Replacements in an antibody Fv against an ArsR/SmtB metalloregulator

The target was an ArsR/SmtB family transcription factor from Paracoccaceae. The site was mostly helical, with a largely hydrophobic patch facing the antibody's light chain (LC) and a helix bearing acidic side chains mainly facing its heavy chain (HC). All structures and binding outcomes here were computed, and none was measured.

Target sequence: MDRRFDSDLAVNFLKASGHPGRLTILRYLSTGEKSVGMLETLMETRQAAVSQQLARLRQEGLVTFRRDGKTIYYRLSDNRVAHFVDVLQDVFRD

Starting Fv: VH: EVQLQQSGTVLARPGTSVKMSCKASGYSLYSLKVHWVKQRPGQGLEWIGSIYLYSQMTNYKQKFKGKAKLTAVTSASTAYMEVNSLTNEDSAVYYCTRPEGGELFDYWGQGTLVTVSA VL: DIQMTQTTSSLSASLGDRVTIGCRASQDKGLDVNWYQQKPDGAVRLLIYYAKFLYSGVPSRFSGSGSGTHFSLTISNLEQEDIGTYFCHQSKNRTNTFGSGTKLEIK

The predicted pose of the binder on its target:
């Protein structure tokens, strides 16, 4: 596929992911959509802290959500973000 | 929704090679990687390795380095696995799986049966 | 090497029963354990991910529990379609190890 480099998306990813909590959220979302409650469980942290980091990721265009009844599910907004996060984990594995 | 179609049964002789295919259709937001899993008769599942369809970057379980070779044709959405120097220990069903994201194997091919006999 | 042990290789139960299948990891896996069902025809599907979350489209009679080194899959109100072999799978740190499987039969 012949696509040019999207430097704006890459810069936004780097800016937003330079925080341990936000990087961890991106890593969990790389395995599929998750609710705030699921992320609280996986990260062992409070809902307010998870929601704050999700809001920042949403502002940077890295996550989006859908509503299913009373539950809100977050997911990565772009294939390229998901792919990079997956590759990042393979590069820095022990 | 991702669907994975694998190539058919192979009967092979010891010392030869076999190349099998896994054609993916459908897109998943998070699934850009195909994994391969071995299952010998009456036994459990054993991970072999993975390949990214677009970058063609590979990872192998150490045991399978040099034994299995993973390749892909990106435009055809097809991953391949070649197993060389076949022995009876290579007789197995080989599955491909393309997780929607990460290492959660939620889409599986039907498997390719390889039988190695003299 | 990381081992995933399912000590029960086969299990026989009646329709409507509640069955529990165990899995033990040789090292702490946190919540990075998943459960798969392999039907008699060989088809494999994901049931439970991150130890306790139900995968989309899987009946709610399936549930998972545990963390660290001990994990279990529970099937309540067993149905005929639940015949198959159940595997646990650890995926921590981009590694992959499957348990040996537990074959479930309906008597």

Numbering is sequential along each chain, and residues without an HC or LC label belong to the target. Each round started from the best design so far, called the parent.

Round 1 paired HC Y30->S with HC L104->Y. The tyrosine in CDR-H1 had rested against L76 and A82, and the leucine in CDR-H3 against T31. Next to the parent, the variant was predicted to bind far worse. No reliable binding geometry emerged. Lost ring packing or crowding near T31 could each have been responsible.

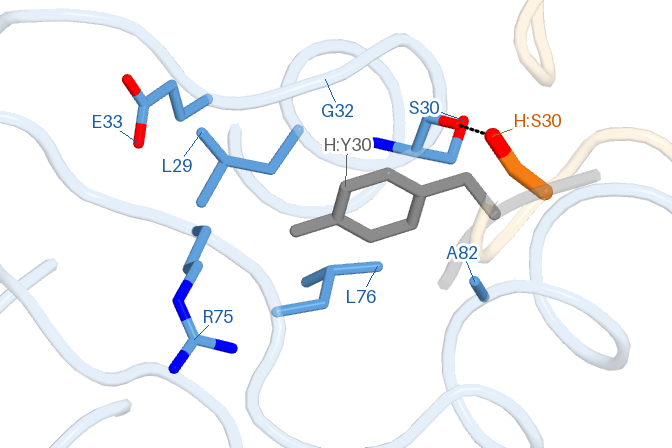
HC Y30->S near target L76 and A82, with the old side chain gray, the new one orange and target residues blue. Here and below, any dashes link polar atoms that lie close in one sampled model; the description keeps to bonds found in a majority of the models.

Round 2 replaced the same tyrosine with HC Y30->D and added HC E103->N at a CDR-H3 position without a steady contact. The computed result was a large loss in binding, and the complex was too uncertain to interpret. Both rounds had removed the ring, which suggested that it mattered, though neither isolated it.

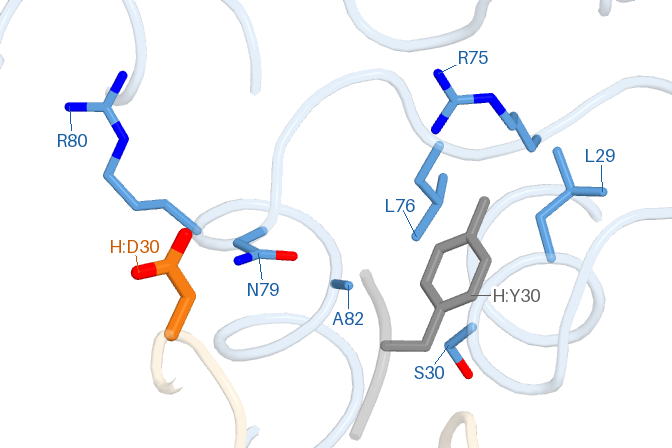
HC Y30->D laid onto the parent's pose, near L76, N79 and A82.

Round 3 tried LC L31->F in CDR-L1, where leucine had only grazed T41 and L42. Predicted binding improved, and this became the parent. Phenylalanine settled against L42 and E44, probably because its larger, flat side chain covered surface that leucine could hardly reach.

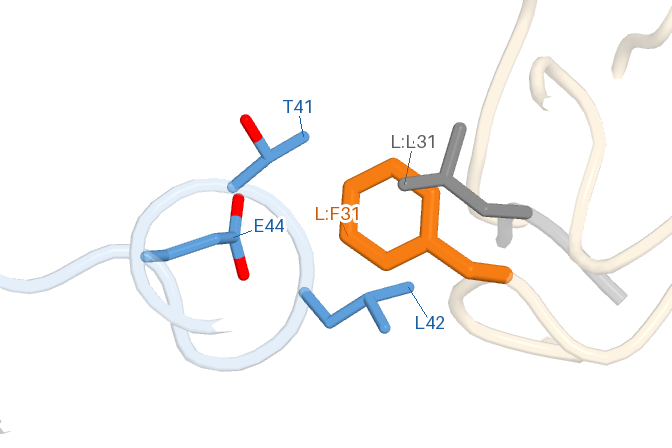
LC L31->F beside T41, L42 and E44.

Round 4 combined HC S31->T in CDR-H1 with LC Y50->K in CDR-L2. The serine had touched H83, while the tyrosine lay among Y28, T31, K34 and L42 and hydrogen-bonded to T31. In the model, the pair seemed to hurt binding badly, leaving no dependable pose. Lysine was the likelier cause, since it removed a well-packed ring and would bring positive charge near K34.

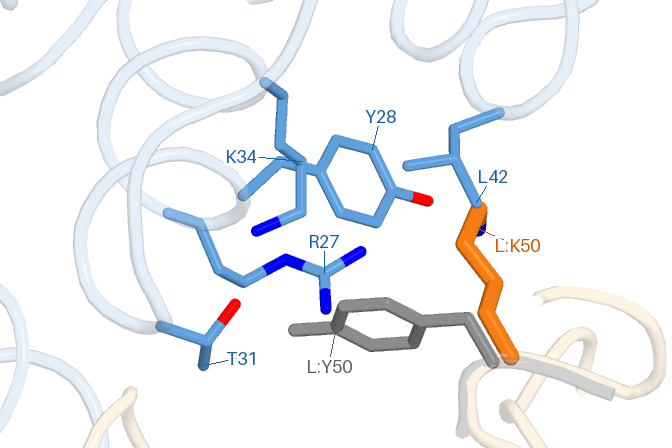
LC Y50->K laid onto the parent's pose, among Y28, T31, K34 and L42.

Round 5 made HC G101->S in CDR-H3, where glycine had brushed S30 and T31. The binder was expected to bind much less tightly and could not be placed with confidence. Perhaps even a small side chain did not fit, or the loop needed backbone angles that only glycine adopts easily.

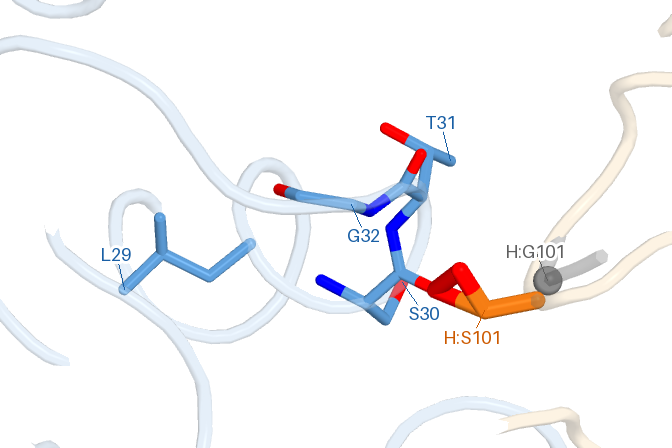
HC G101->S near target S30, T31 and G32.

Round 6 tested HC S31->W at the serine touching H83. Compared with the parent, the variant was predicted to bind about equally well, and it was not kept. Tryptophan also lay against H83, while HC Y30 lost contact with R80. The position apparently had room for bulk but little use for it.

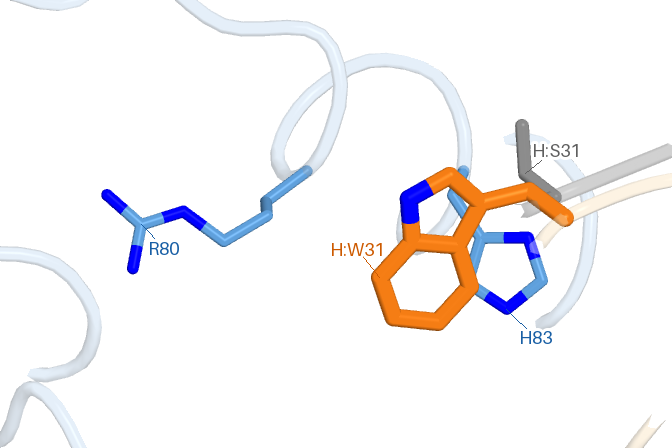
HC S31->W beside R80 and H83.

Round 7 joined HC L104->I, at the leucine touching T31, with LC K52->L in CDR-L2, where lysine had leaned on T41. The result was a gain in computed binding, and both were carried forward. Isoleucine kept the T31 contact, and the new leucine only skimmed T41. Elsewhere, LC R94 gained a backbone hydrogen bond with R93, HC E103 no longer sat near the like-charged D86, and HC Y30 left R80. The benefit may have come from this resettling and could not be assigned to either replacement.

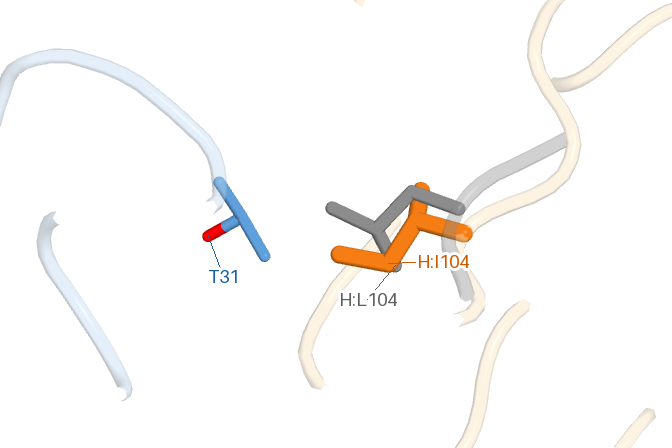
HC L104->I beside T31.

Round 8 made HC Y52->M in CDR-H2 and LC D32->Y in CDR-L1. The old tyrosine had touched H83, V87 and D90 and hydrogen-bonded to D86 and D90, and the aspartate had formed a salt bridge with R27. Modelled binding deteriorated. Methionine met D86 and V87 without hydrogen bonds, and the new tyrosine hardly reached R27 and Y28. HC Y54 picked up H83, but LC R94 lost its bond with R93. Packing probably could not repay the lost polar interactions.

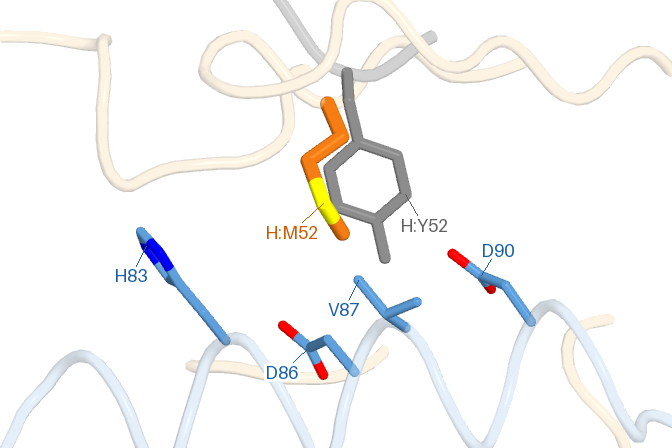
HC Y52->M facing H83, D86, V87 and D90.

Round 9 tried HC L53->F at a CDR-H2 position with no consistent target contact. It seemed to help predicted binding and was kept. Phenylalanine made no steady contact either, although HC L29 gained packing against R75 and HC Y52 lost its packing against D90. The contacts did not clearly explain the gain.

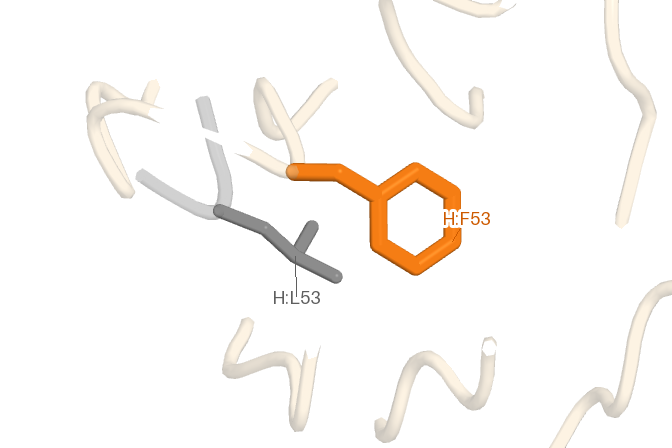
HC L53->F, with no target residue close enough to draw.

Round 10 combined HC E103->D with LC F53->V. The glutamate had sat near D90, and the CDR-L2 phenylalanine had covered M38, T41 and L42. With these, the binder was expected to hold far less tightly. Valine reached only M38, and aspartate lay near both D86 and D90. CDR-H1 also lost contacts with target L29, G32 and R75 while gaining N79. Reduced hydrophobic cover and added repulsion were both plausible causes.

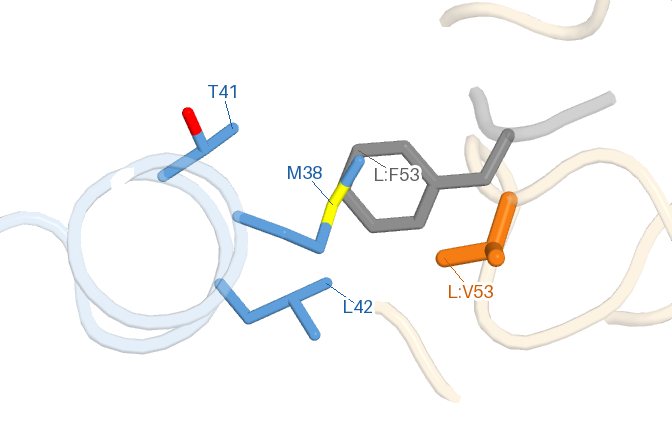
LC F53->V beside M38, T41 and L42.

Round 11 made HC G101->L and HC G102->D. The first glycine had lightly touched S30, T31 and D86, and the second had hydrogen-bonded to D86 through its backbone. Against the parent, the variant was predicted to bind far worse, with no trustworthy pose. As in round 5, the loop may have been unable to take side chains, and aspartate might also have repelled D86.

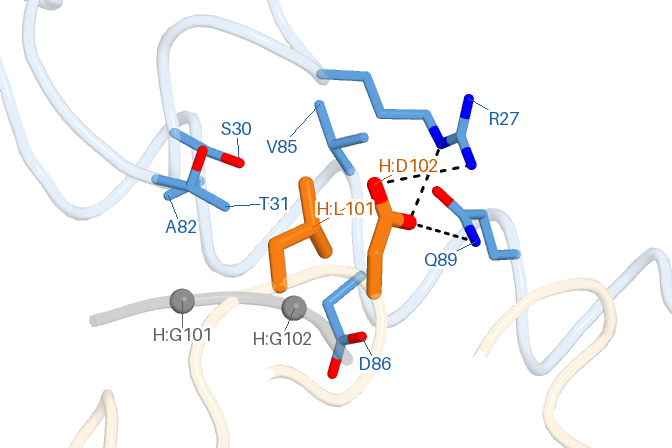
HC G101->L and HC G102->D near S30, T31 and D86.

Round 12 tested LC N93->K in CDR-L3, where asparagine had hydrogen-bonded to D94. Computed binding came out about level, so the parent stayed. Lysine lay against D94 and formed a salt bridge, but a charge pair at the target's presumably mobile C terminus may have been worth no more than the hydrogen bond.

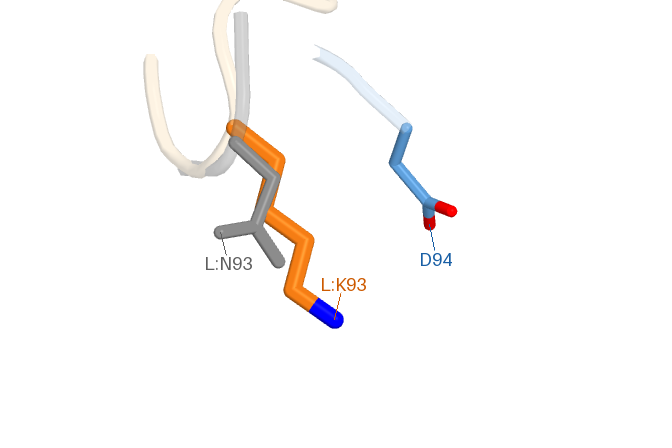
LC N93->K beside target D94.

Round 13 made HC Y52->R alone, at the tyrosine lying on H83, D86 and V87 and hydrogen-bonding to D86 and D90. Predicted binding weakened. Arginine formed salt bridges with both aspartates and still touched V87, but lost H83. CDR-H1 traded its contacts with target L29, G32 and R75 for N79 and R80. Together with round 8, this suggested that a rigid ring with a hydroxyl suited the spot better than a flexible chain, even one of complementary charge.

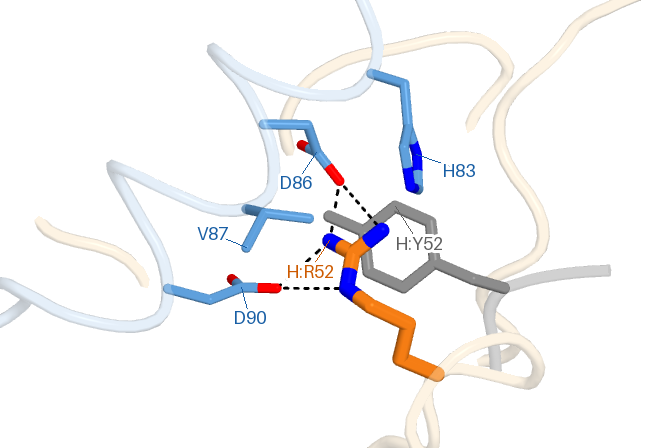
HC Y52->R facing H83, D86, V87 and D90.

Round 14 paired HC Y54->F, at a CDR-H2 position lacking steady contacts, with LC Y50->A, at the ring touching Y28, K34 and L42 and bonded to T31. The pair seemed to hurt modelled binding severely, and no convincing complex formed. Alanine probably left a gap and could not supply the hydrogen bond.

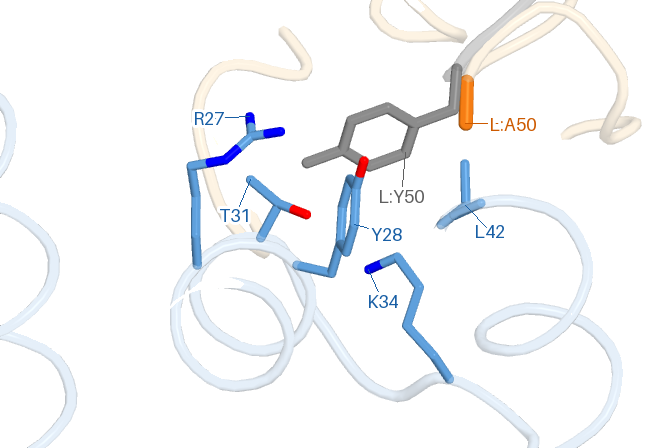
LC Y50->A laid onto the parent's pose, among Y28, T31, K34 and L42.

Round 15 changed that same ring with LC Y50->R and added HC L29->K in CDR-H1, where leucine had touched G32 and R75. The binder was expected to bind much more weakly, and its placement was again uncertain. Both replacements would put positive charge near a basic target residue, K34 or R75, so either might have contributed.

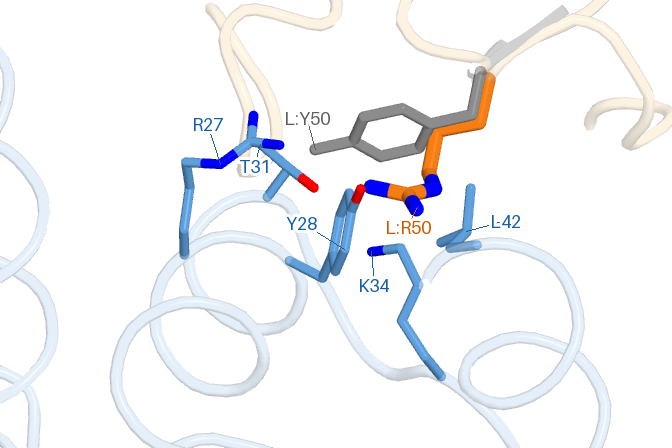
LC Y50->R laid onto the parent's pose, near R27, Y28, K34 and L42.

Round 16 made HC Y27->R in CDR-H1 and HC Y54->V, replacing tyrosines that had no stable target contact. Next to the parent, the variant was predicted to bind better, and both were kept. Arginine just reached N79 and valine brushed H83, while HC S55 gained a hydrogen bond to H83, HC Y30 packed against target L29, and HC E103 was no longer near D90. The replacements probably helped their neighbors settle, though their shares could not be separated.

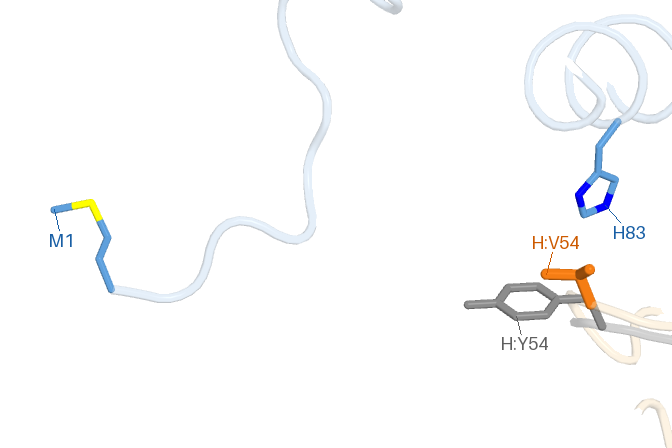
HC Y54->V near M1 and H83.

Round 17 tried HC V54->K with the framework replacement LC Y49->L. The old residues had made glancing contact with H83 and M38, respectively. The computed result was roughly parity in binding, and the parent was retained. Neither new side chain held a contact, and the bond from HC S55 to H83 disappeared, suggesting that it was not essential.

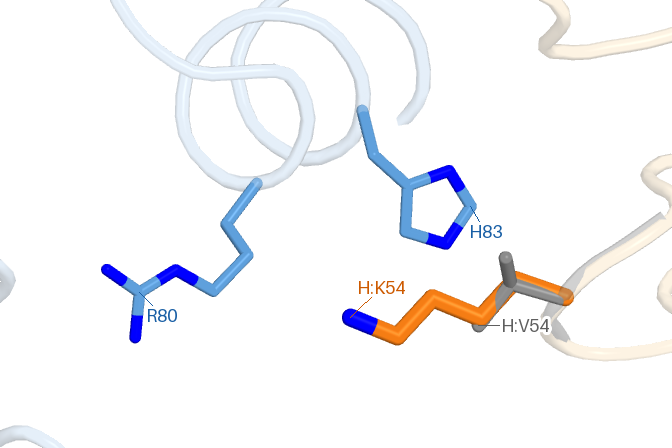
HC V54->K near R80 and H83.

The best design overall came from round 16 and was predicted to bind far better than the start. It carried HC Y27->R, HC L53->F, HC Y54->V, HC L104->I, LC L31->F and LC K52->L.

Final Fv: VH: EVQLQQSGTVLARPGTSVKMSCKASGRSLYSLKVHWVKQRPGQGLEWIGSIYFVSQMTNYKQKFKGKAKLTAVTSASTAYMEVNSLTNEDSAVYYCTRPEGGEIFDYWGQGTLVTVSA VL: DIQMTQTTSSLSASLGDRVTIGCRASQDKGFDVNWYQQKPDGAVRLLIYYALFLYSGVPSRFSGSGSGTHFSLTISNLEQEDIGTYFCHQSKNRTNTFGSGTKLEIK

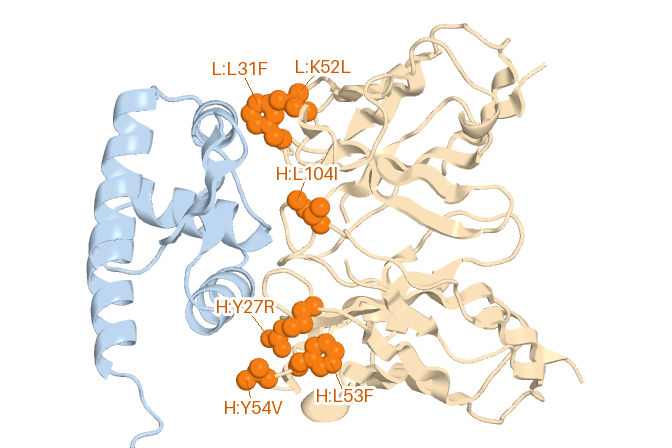
The final complex, with the target pale blue, the binder pale orange and side chains that differ from the start as orange spheres.

For this target, the predictions favored aromatic cover around L42: tyrosine at LC 50, with its hydroxyl reaching T31, and phenylalanines at LC 31 and LC 53. They also favored HC Y30 against L76 and A82, HC Y52 bonding to D86 and D90, and glycines at HC 101 and probably HC 102. HC K33 and LC R94 supplied positive charge to the acidic helix, though neither was varied. Aliphatic side chains at HC 29, 32, 57 and 104 completed the packing.

The predicted gains came from modest hydrophobic changes and from positions at the rim of the interface. The changes to avoid, on this evidence, were swapping the central rings for small or charged residues, adding side chains to the CDR-H3 glycines, and possibly bringing more negative charge near D86 and D90. New salt bridges alone did not improve predicted binding.